User: A tryptophan sits on a strand of this site, in the company of several other aromatic residues. The target is a VRR-NUC domain-containing protein from Peptoniphilaceae, and the binder is a 67-residue minibinder.

Target: MRGKEGKIQREIADAINGTELGRCWVATSGLLKSPDGRRFVRALPEGFPDLFGYRKADGKMFFIEVKTASGRVSQPQIDFMRSELSTKVLYGIARSIEDAFEILGYEQGKLL

Starting binder: MSRAQRRLLRFLRRQDPEWARRFARLLDANRSVAGFLYRIIAKQHPGDPPVISMVMKALIEEMEASQ

Structure prediction before any mutation:
């Protein structure tokens, strides 16, 4: 899952960023040392999606979960979506670049 | 700008004036995303401005590096 999933994440982000339709970042998870050096803190909450950004046409936020197989959405991902994404942002699961643009509201052949 | 964003920006100006200017410009350019991230991080660490600032700096630096 490591490597393959990360490659697809980057390919999707690069595809979006290569257009005028959106701006996309890969969510980096990891631990940061606290300012006093006594503990580690998580940079992003558990369940945060793999990709995030905004659609340039109207500034609407989007969040994309990337899957390389027929995987399920985890309980932390469901909890994050319900608690933080209830504002009707664009959200979906993508296994390809085409899936990602569909989440942003664009279909193949309608891309500029 | 939200009250919480103003508090963070004020804190950053005291700690790192150059970073505070960069953060303010990012808020202008990517207002909804940066504001959303701040709300998420502030919720995770209520009452802990140093931690919130450190996390936001790391996230923003990653976002800028991916350009």
């Amino acid at each position: 899952m490591r490597g393959k999933e990360g490659k697809i994440q980057r390919e999707i982000a690069d595809a979006i960023n290569g257009t005028e339709l959106g701006r996309c970042w890969v969510a980096t998870s990891g631990l940061l040392k606290s300012p006093d050096g006594r503990r580690f803190v998580r940079a992003l909450p558990e369940g945060f999606p793999d990709l995030f950004g905004y659609r340039k046409a109207d500034g609407k936020m989007f969040f994309i979960e990337v899957k390389t197989a027929s995987g399920r959405v985890s309980q932390p991902q469901i909890d994050f979506m319900r608690s933080e994404l209830s504002t009707k942002v664009l959200y979906g699961i993508a296994r390809s670049i085409e899936d990602a643009f569909e989440i942003l509201g664009y279909e193949q052949g309608k891309l500029l | 700008m939200s009250r919480a964003q103003r508090r963070l920006l004020r804190f950053l100006r005291r700690q790192d004036p150059e970073w505070a200017r960069r953060f303010a410009r990012l808020l202008d350019a990517n207002r909804s995303v940066a504001g959303f991230l701040y709300r998420i991080i502030a919720k995770q660490h209520p009452g802990d401005p140093p931690v919130i600032s450190m996390v936001m700096k790391a996230l923003i630096e990653e976002m800028e590096a991916s350009q």

How do they meet?

Model: The structures and binding outcomes here all come from computation, and none is measured. That tryptophan, the target's W25, touches binder N30, M63 and S66. The binder's helix 3 crosses target F48, F52, Y54, M61 and F63, while helix 4 reaches target L32 and P35. Each candidate is built on the baseline, the best design so far, and compared with it.

User: What comes of S to L at position 53 with L to Q at position 59?

Model: A predicted gain, and both substitutions enter the baseline. In helix 4, binder L59 rests on target L44, whereas Q59 hydrogen-bonds to target T28 and the backbone of V26 and T28, and touches F52. An amide may suit that polar spot. Position 53 has no lasting target contact either way, but its share cannot be separated.

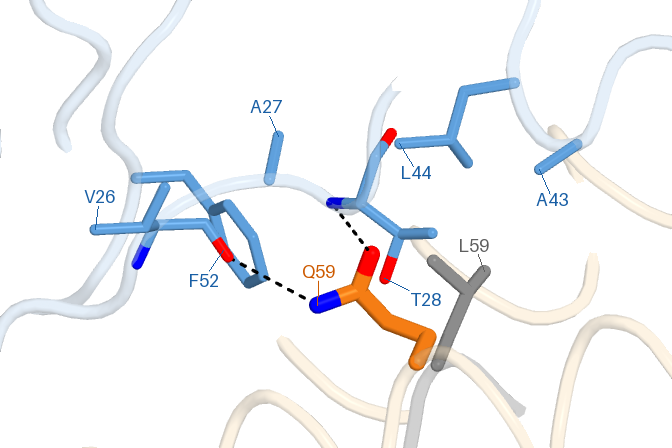
L to Q at position 59, old side chain gray and new orange, with target V26, T28, L44 and F52 in blue. Throughout, dashed lines are the polar contacts of just the one model drawn; some don't hold up in repeat predictions, and the text doesn't count them.

User: And F to M at position 36?

Model: It scores far below the baseline. F36, on binder helix 3, nestles among target F48, M61, F63, F80 and L85, and with methionine the binder has no reliable placement. A flexible chain probably cannot fill this hydrophobic patch as the ring does.

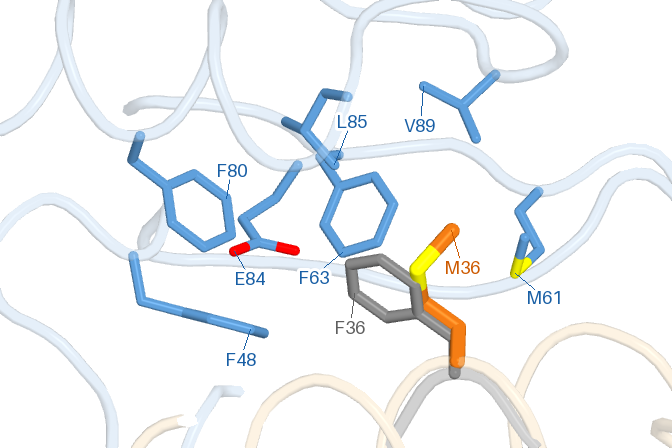
F to M at position 36, among target F48, M61, F63 and F80.

User: N to M at position 30?

Model: This brings a large predicted gain and becomes the baseline. Binder N30 touches target Y54, while M30 lies against target W25, and binder A29 and R31 take up contact with Y54. A nonpolar chain plausibly suits these aromatic rings better than an amide.

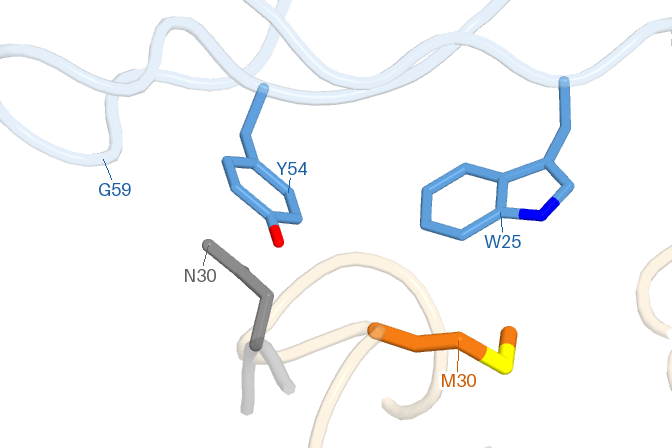
N to M at position 30, beside target W25 and Y54.

User: What about M to I at position 30, R to M at position 31 and K to N at position 43?

Model: The predicted loss is large. In the baseline, these helix 3 residues meet target W25, Y54 and E84 respectively, the last through a salt bridge. The candidate cannot be placed with confidence, so the responsible substitution is unknown.

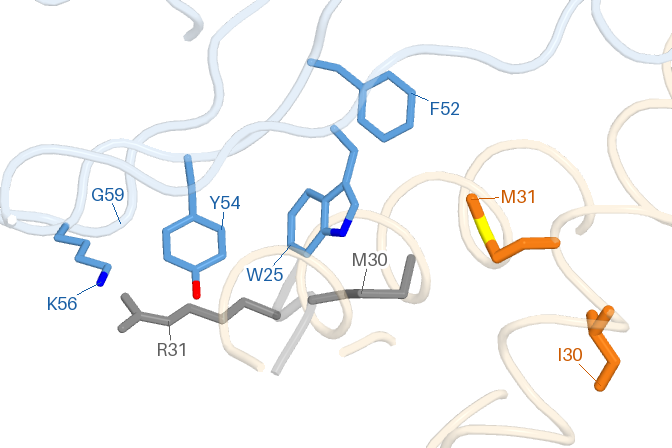
M to I at position 30 and R to M at position 31, overlaid on the earlier pose near target W25 and Y54.

User: A to L at position 24 with E to Q at position 62?

Model: Together they score far below the baseline. Position 24, in helix 2, stays off the target, and binder Q62 only grazes target T28, where E62 packs. Binder L26 replaces A29 and R31 against target Y54, suggesting a local shift.

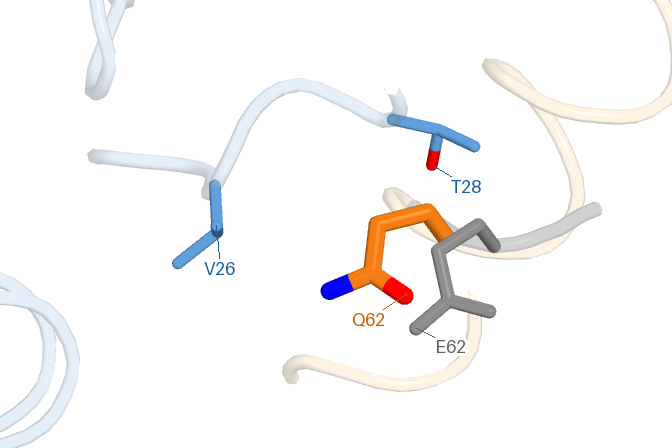
E to Q at position 62, near target V26 and T28.

User: How does L to Y at position 37 fare?

Model: It gives a large predicted loss. Binder L37 touches both target F48 and F52, but tyrosine keeps only F52, and binder F36 also loses F48. The bigger, hydroxyl-bearing ring seems a poor fit for this nonpolar space.

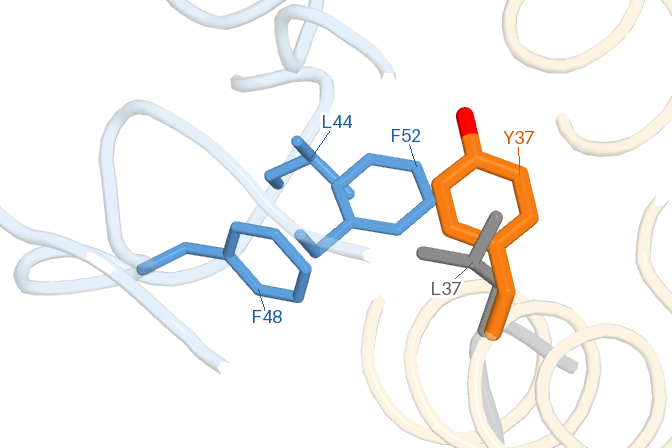
L to Y at position 37, beside target L44, F48 and F52.

User: Q to H at position 44 with E to Q at position 62?

Model: The candidate scores level with the baseline, which stays. At the end of helix 3, histidine lies on target P45 just as glutamine does. Binder Q62 merely brushes target T28, with little apparent consequence.

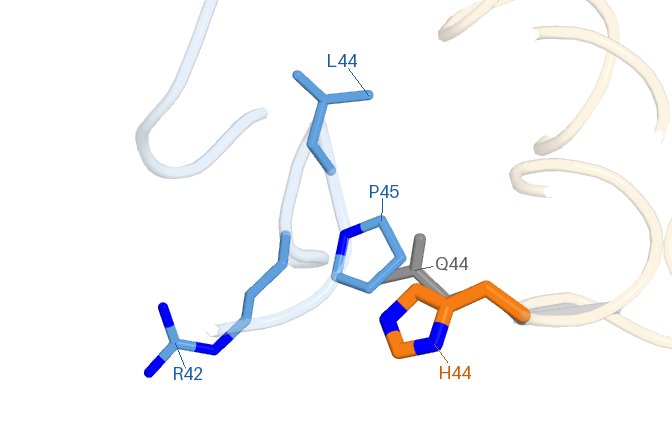
Q to H at position 44, near target R42, L44 and P45.

User: V to A at position 33, R to K at position 39 and A to G at position 58?

Model: A large predicted loss follows, with no dependable bound structure. Binder V33 normally covers target F52, G53 and M61, binder R39 forms a salt bridge and hydrogen bond with target E84, and binder A58 meets target L32. Smaller side chains may leave gaps, and glycine may loosen helix 4.

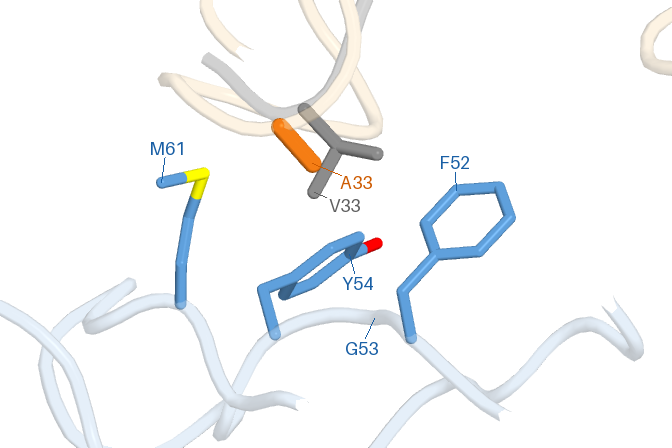
V to A at position 33, by target F52, G53 and M61.

User: V to I at position 55 with Q to I at position 59?

Model: This pair scores far below the baseline, and its placement is uncertain. Binder V55 contacts target L32 and A43, while binder Q59 touches target L44 and hydrogen-bonds to the T28 backbone. Isoleucine's side chain cannot make that bond, which may contribute.

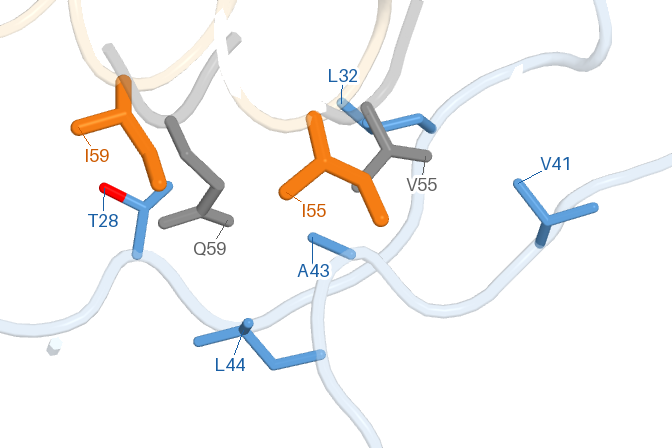
V to I at position 55 and Q to I at position 59, overlaid on the earlier pose near target T28, L32 and A43.

User: A to M at position 29, I to W at position 40 and A to G at position 58?

Model: The result is a large predicted loss, without a trustworthy pose. Binder I40 fits among target P45, F48, F80 and E84, where tryptophan may be too bulky. Binder A29's backbone bond to target Y54 and A58's contact with target L32 could also suffer.

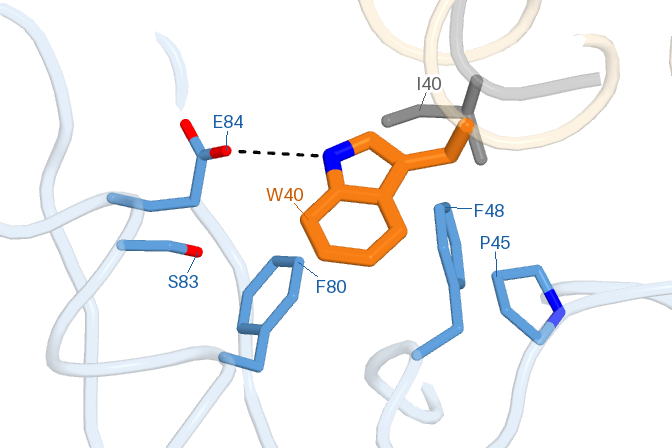
I to W at position 40, among target P45, F48, F80 and E84.

User: M to W at position 63?

Model: It scores below the baseline. Either side chain reaches from helix 4 to target W25 and F52, so local contacts do not explain the drop. Farther away, binder R39 loses its salt bridge to target E84.

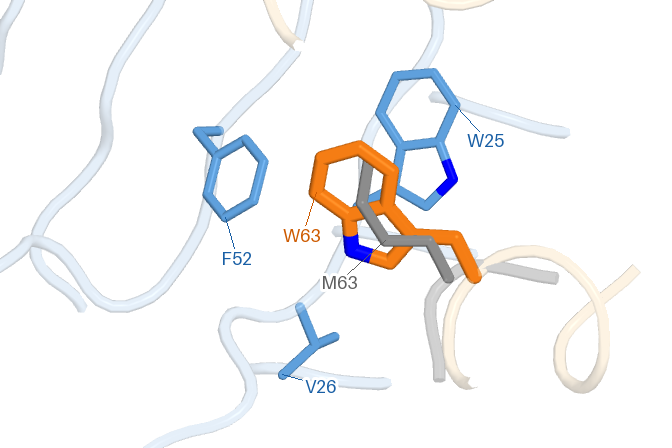
M to W at position 63, beside target W25 and F52.

User: A to M at position 58 with E to Q at position 62?

Model: This scores above the baseline, and both are carried forward. Binder A58 reaches only target L32, while M58 adds T28 and A43. Position 62 stays on target T28, and binder M63 gains a backbone hydrogen bond to target W25. Methionine's longer reach is a plausible cause, though it is never tried alone.

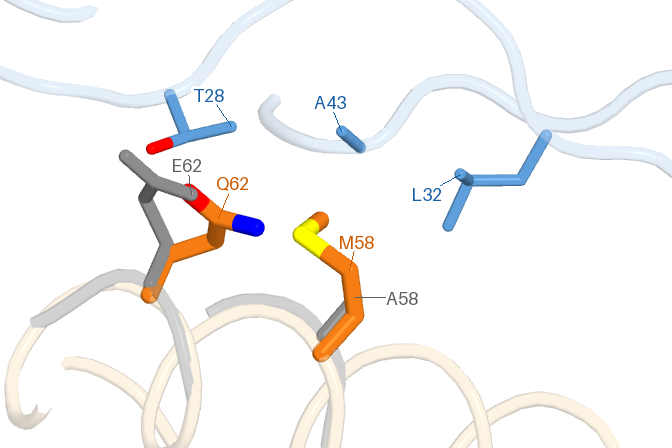
A to M at position 58 and E to Q at position 62, with target T28, L32 and A43.

User: L to P at position 27, G to A at position 35 and V to I at position 55?

Model: They yield a predicted gain and form the new baseline. Binder I55 touches target A43 as valine does, and the other two have no persistent target contact, so direct contacts explain little. Proline might stiffen its loop and alanine steady helix 3. Elsewhere, binder M30 adds target Y54 and binder I40 picks up target F48.

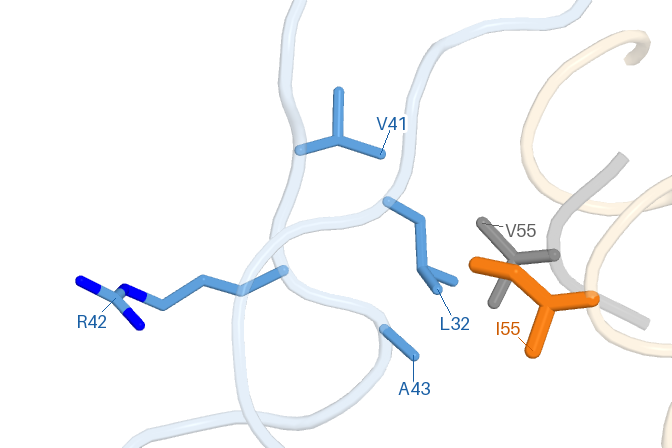
V to I at position 55, near target L32, V41 and A43.

User: F to Y at position 36 with L to F at position 37?

Model: That is a large predicted loss. Binder Y36 hydrogen-bonds to target E84 but leaves L85, and binder F37 adds target L44. Meanwhile binder R39 loses its bond to the E84 backbone, and binder I40 loses target F48 and E84. The added bulk may displace these neighbours.

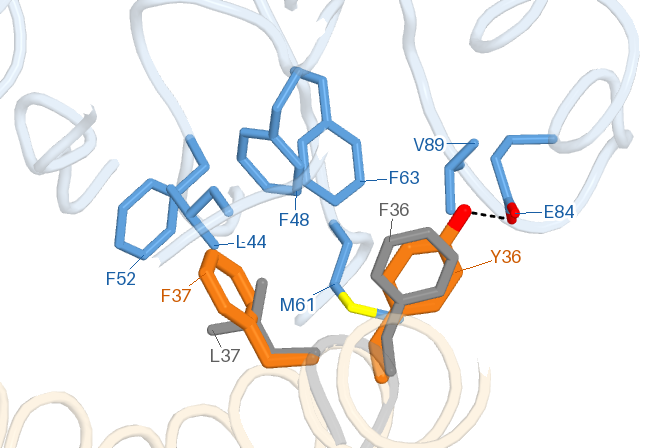
F to Y at position 36 and L to F at position 37, amid target F48, F52, F63 and E84.

User: V to Y at position 33 with L to M at position 37?

Model: The candidate scores far below the baseline. Binder Y33 trades target Y54 for F63, and binder M37 keeps target F48 but loses F52. Binder I40, I41 and Q59 also shed contacts, perhaps because helix 3 sits less snugly.

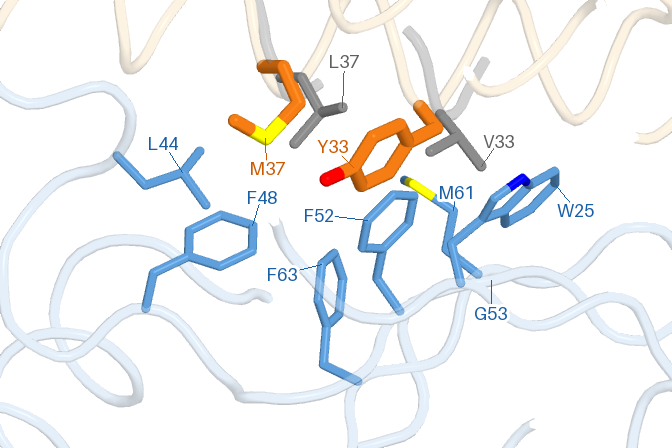
V to Y at position 33 and L to M at position 37, with target F48, F52, M61 and F63.

User: S to W at position 32 with M to W at position 63?

Model: Here the predicted loss is large. Binder position 32 only skims target M61 before and after. Binder W63 keeps target W25 and adds F52, which binder Q59 loses, so the larger ring may crowd its neighbour, although the two substitutions' effects cannot be separated here.

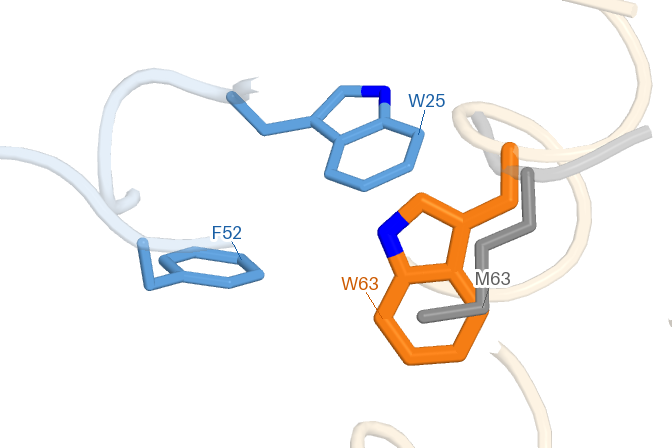
M to W at position 63, next to target W25 and F52.

User: Which design comes out best, and what does this target want?

Model: The best carries P27, M30, A35, L53, I55, M58, Q59 and Q62. It scores far above the start, with a confidently predicted interface.

Final binder: MSRAQRRLLRFLRRQDPEWARRFARLPDAMRSVAAFLYRIIAKQHPGDPPVILMIMKMQIEQMEASQ

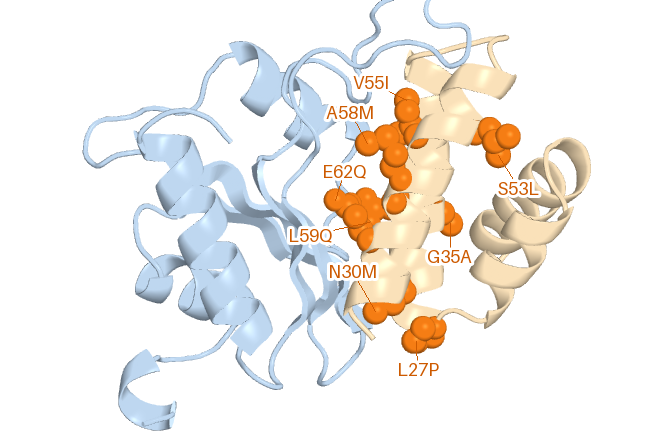
The whole final complex, target pale blue and binder pale orange, with side chains that differ from the start as orange spheres.

The predictions favor a closely fitted hydrophobic face on binder helix 3: methionine at position 30 against target W25 and Y54, phenylalanine at 36 against target M61, F63 and L85, and leucine at 37 against target F48 and F52. Single substitutions support those three choices. Combined substitutions suggest, less firmly, keeping binder V33 and I40 compact and retaining binder R39 and K43 as positive partners for target E84.

On helix 4, the predictions favor methionine at 63 beside target W25 and, as parts of combined changes, methionine at 58 over target L32 and glutamine at 59. That glutamine ends up against target F52, without its earlier hydrogen bonds.

They disfavor methionine at 36, tyrosine at 37 and tryptophan at 63, as well as the combinations that put glycine at 58 or new rings on helix 3. Although the site is rich in aromatic residues, every candidate that introduces phenylalanine, tyrosine or tryptophan shows a predicted loss.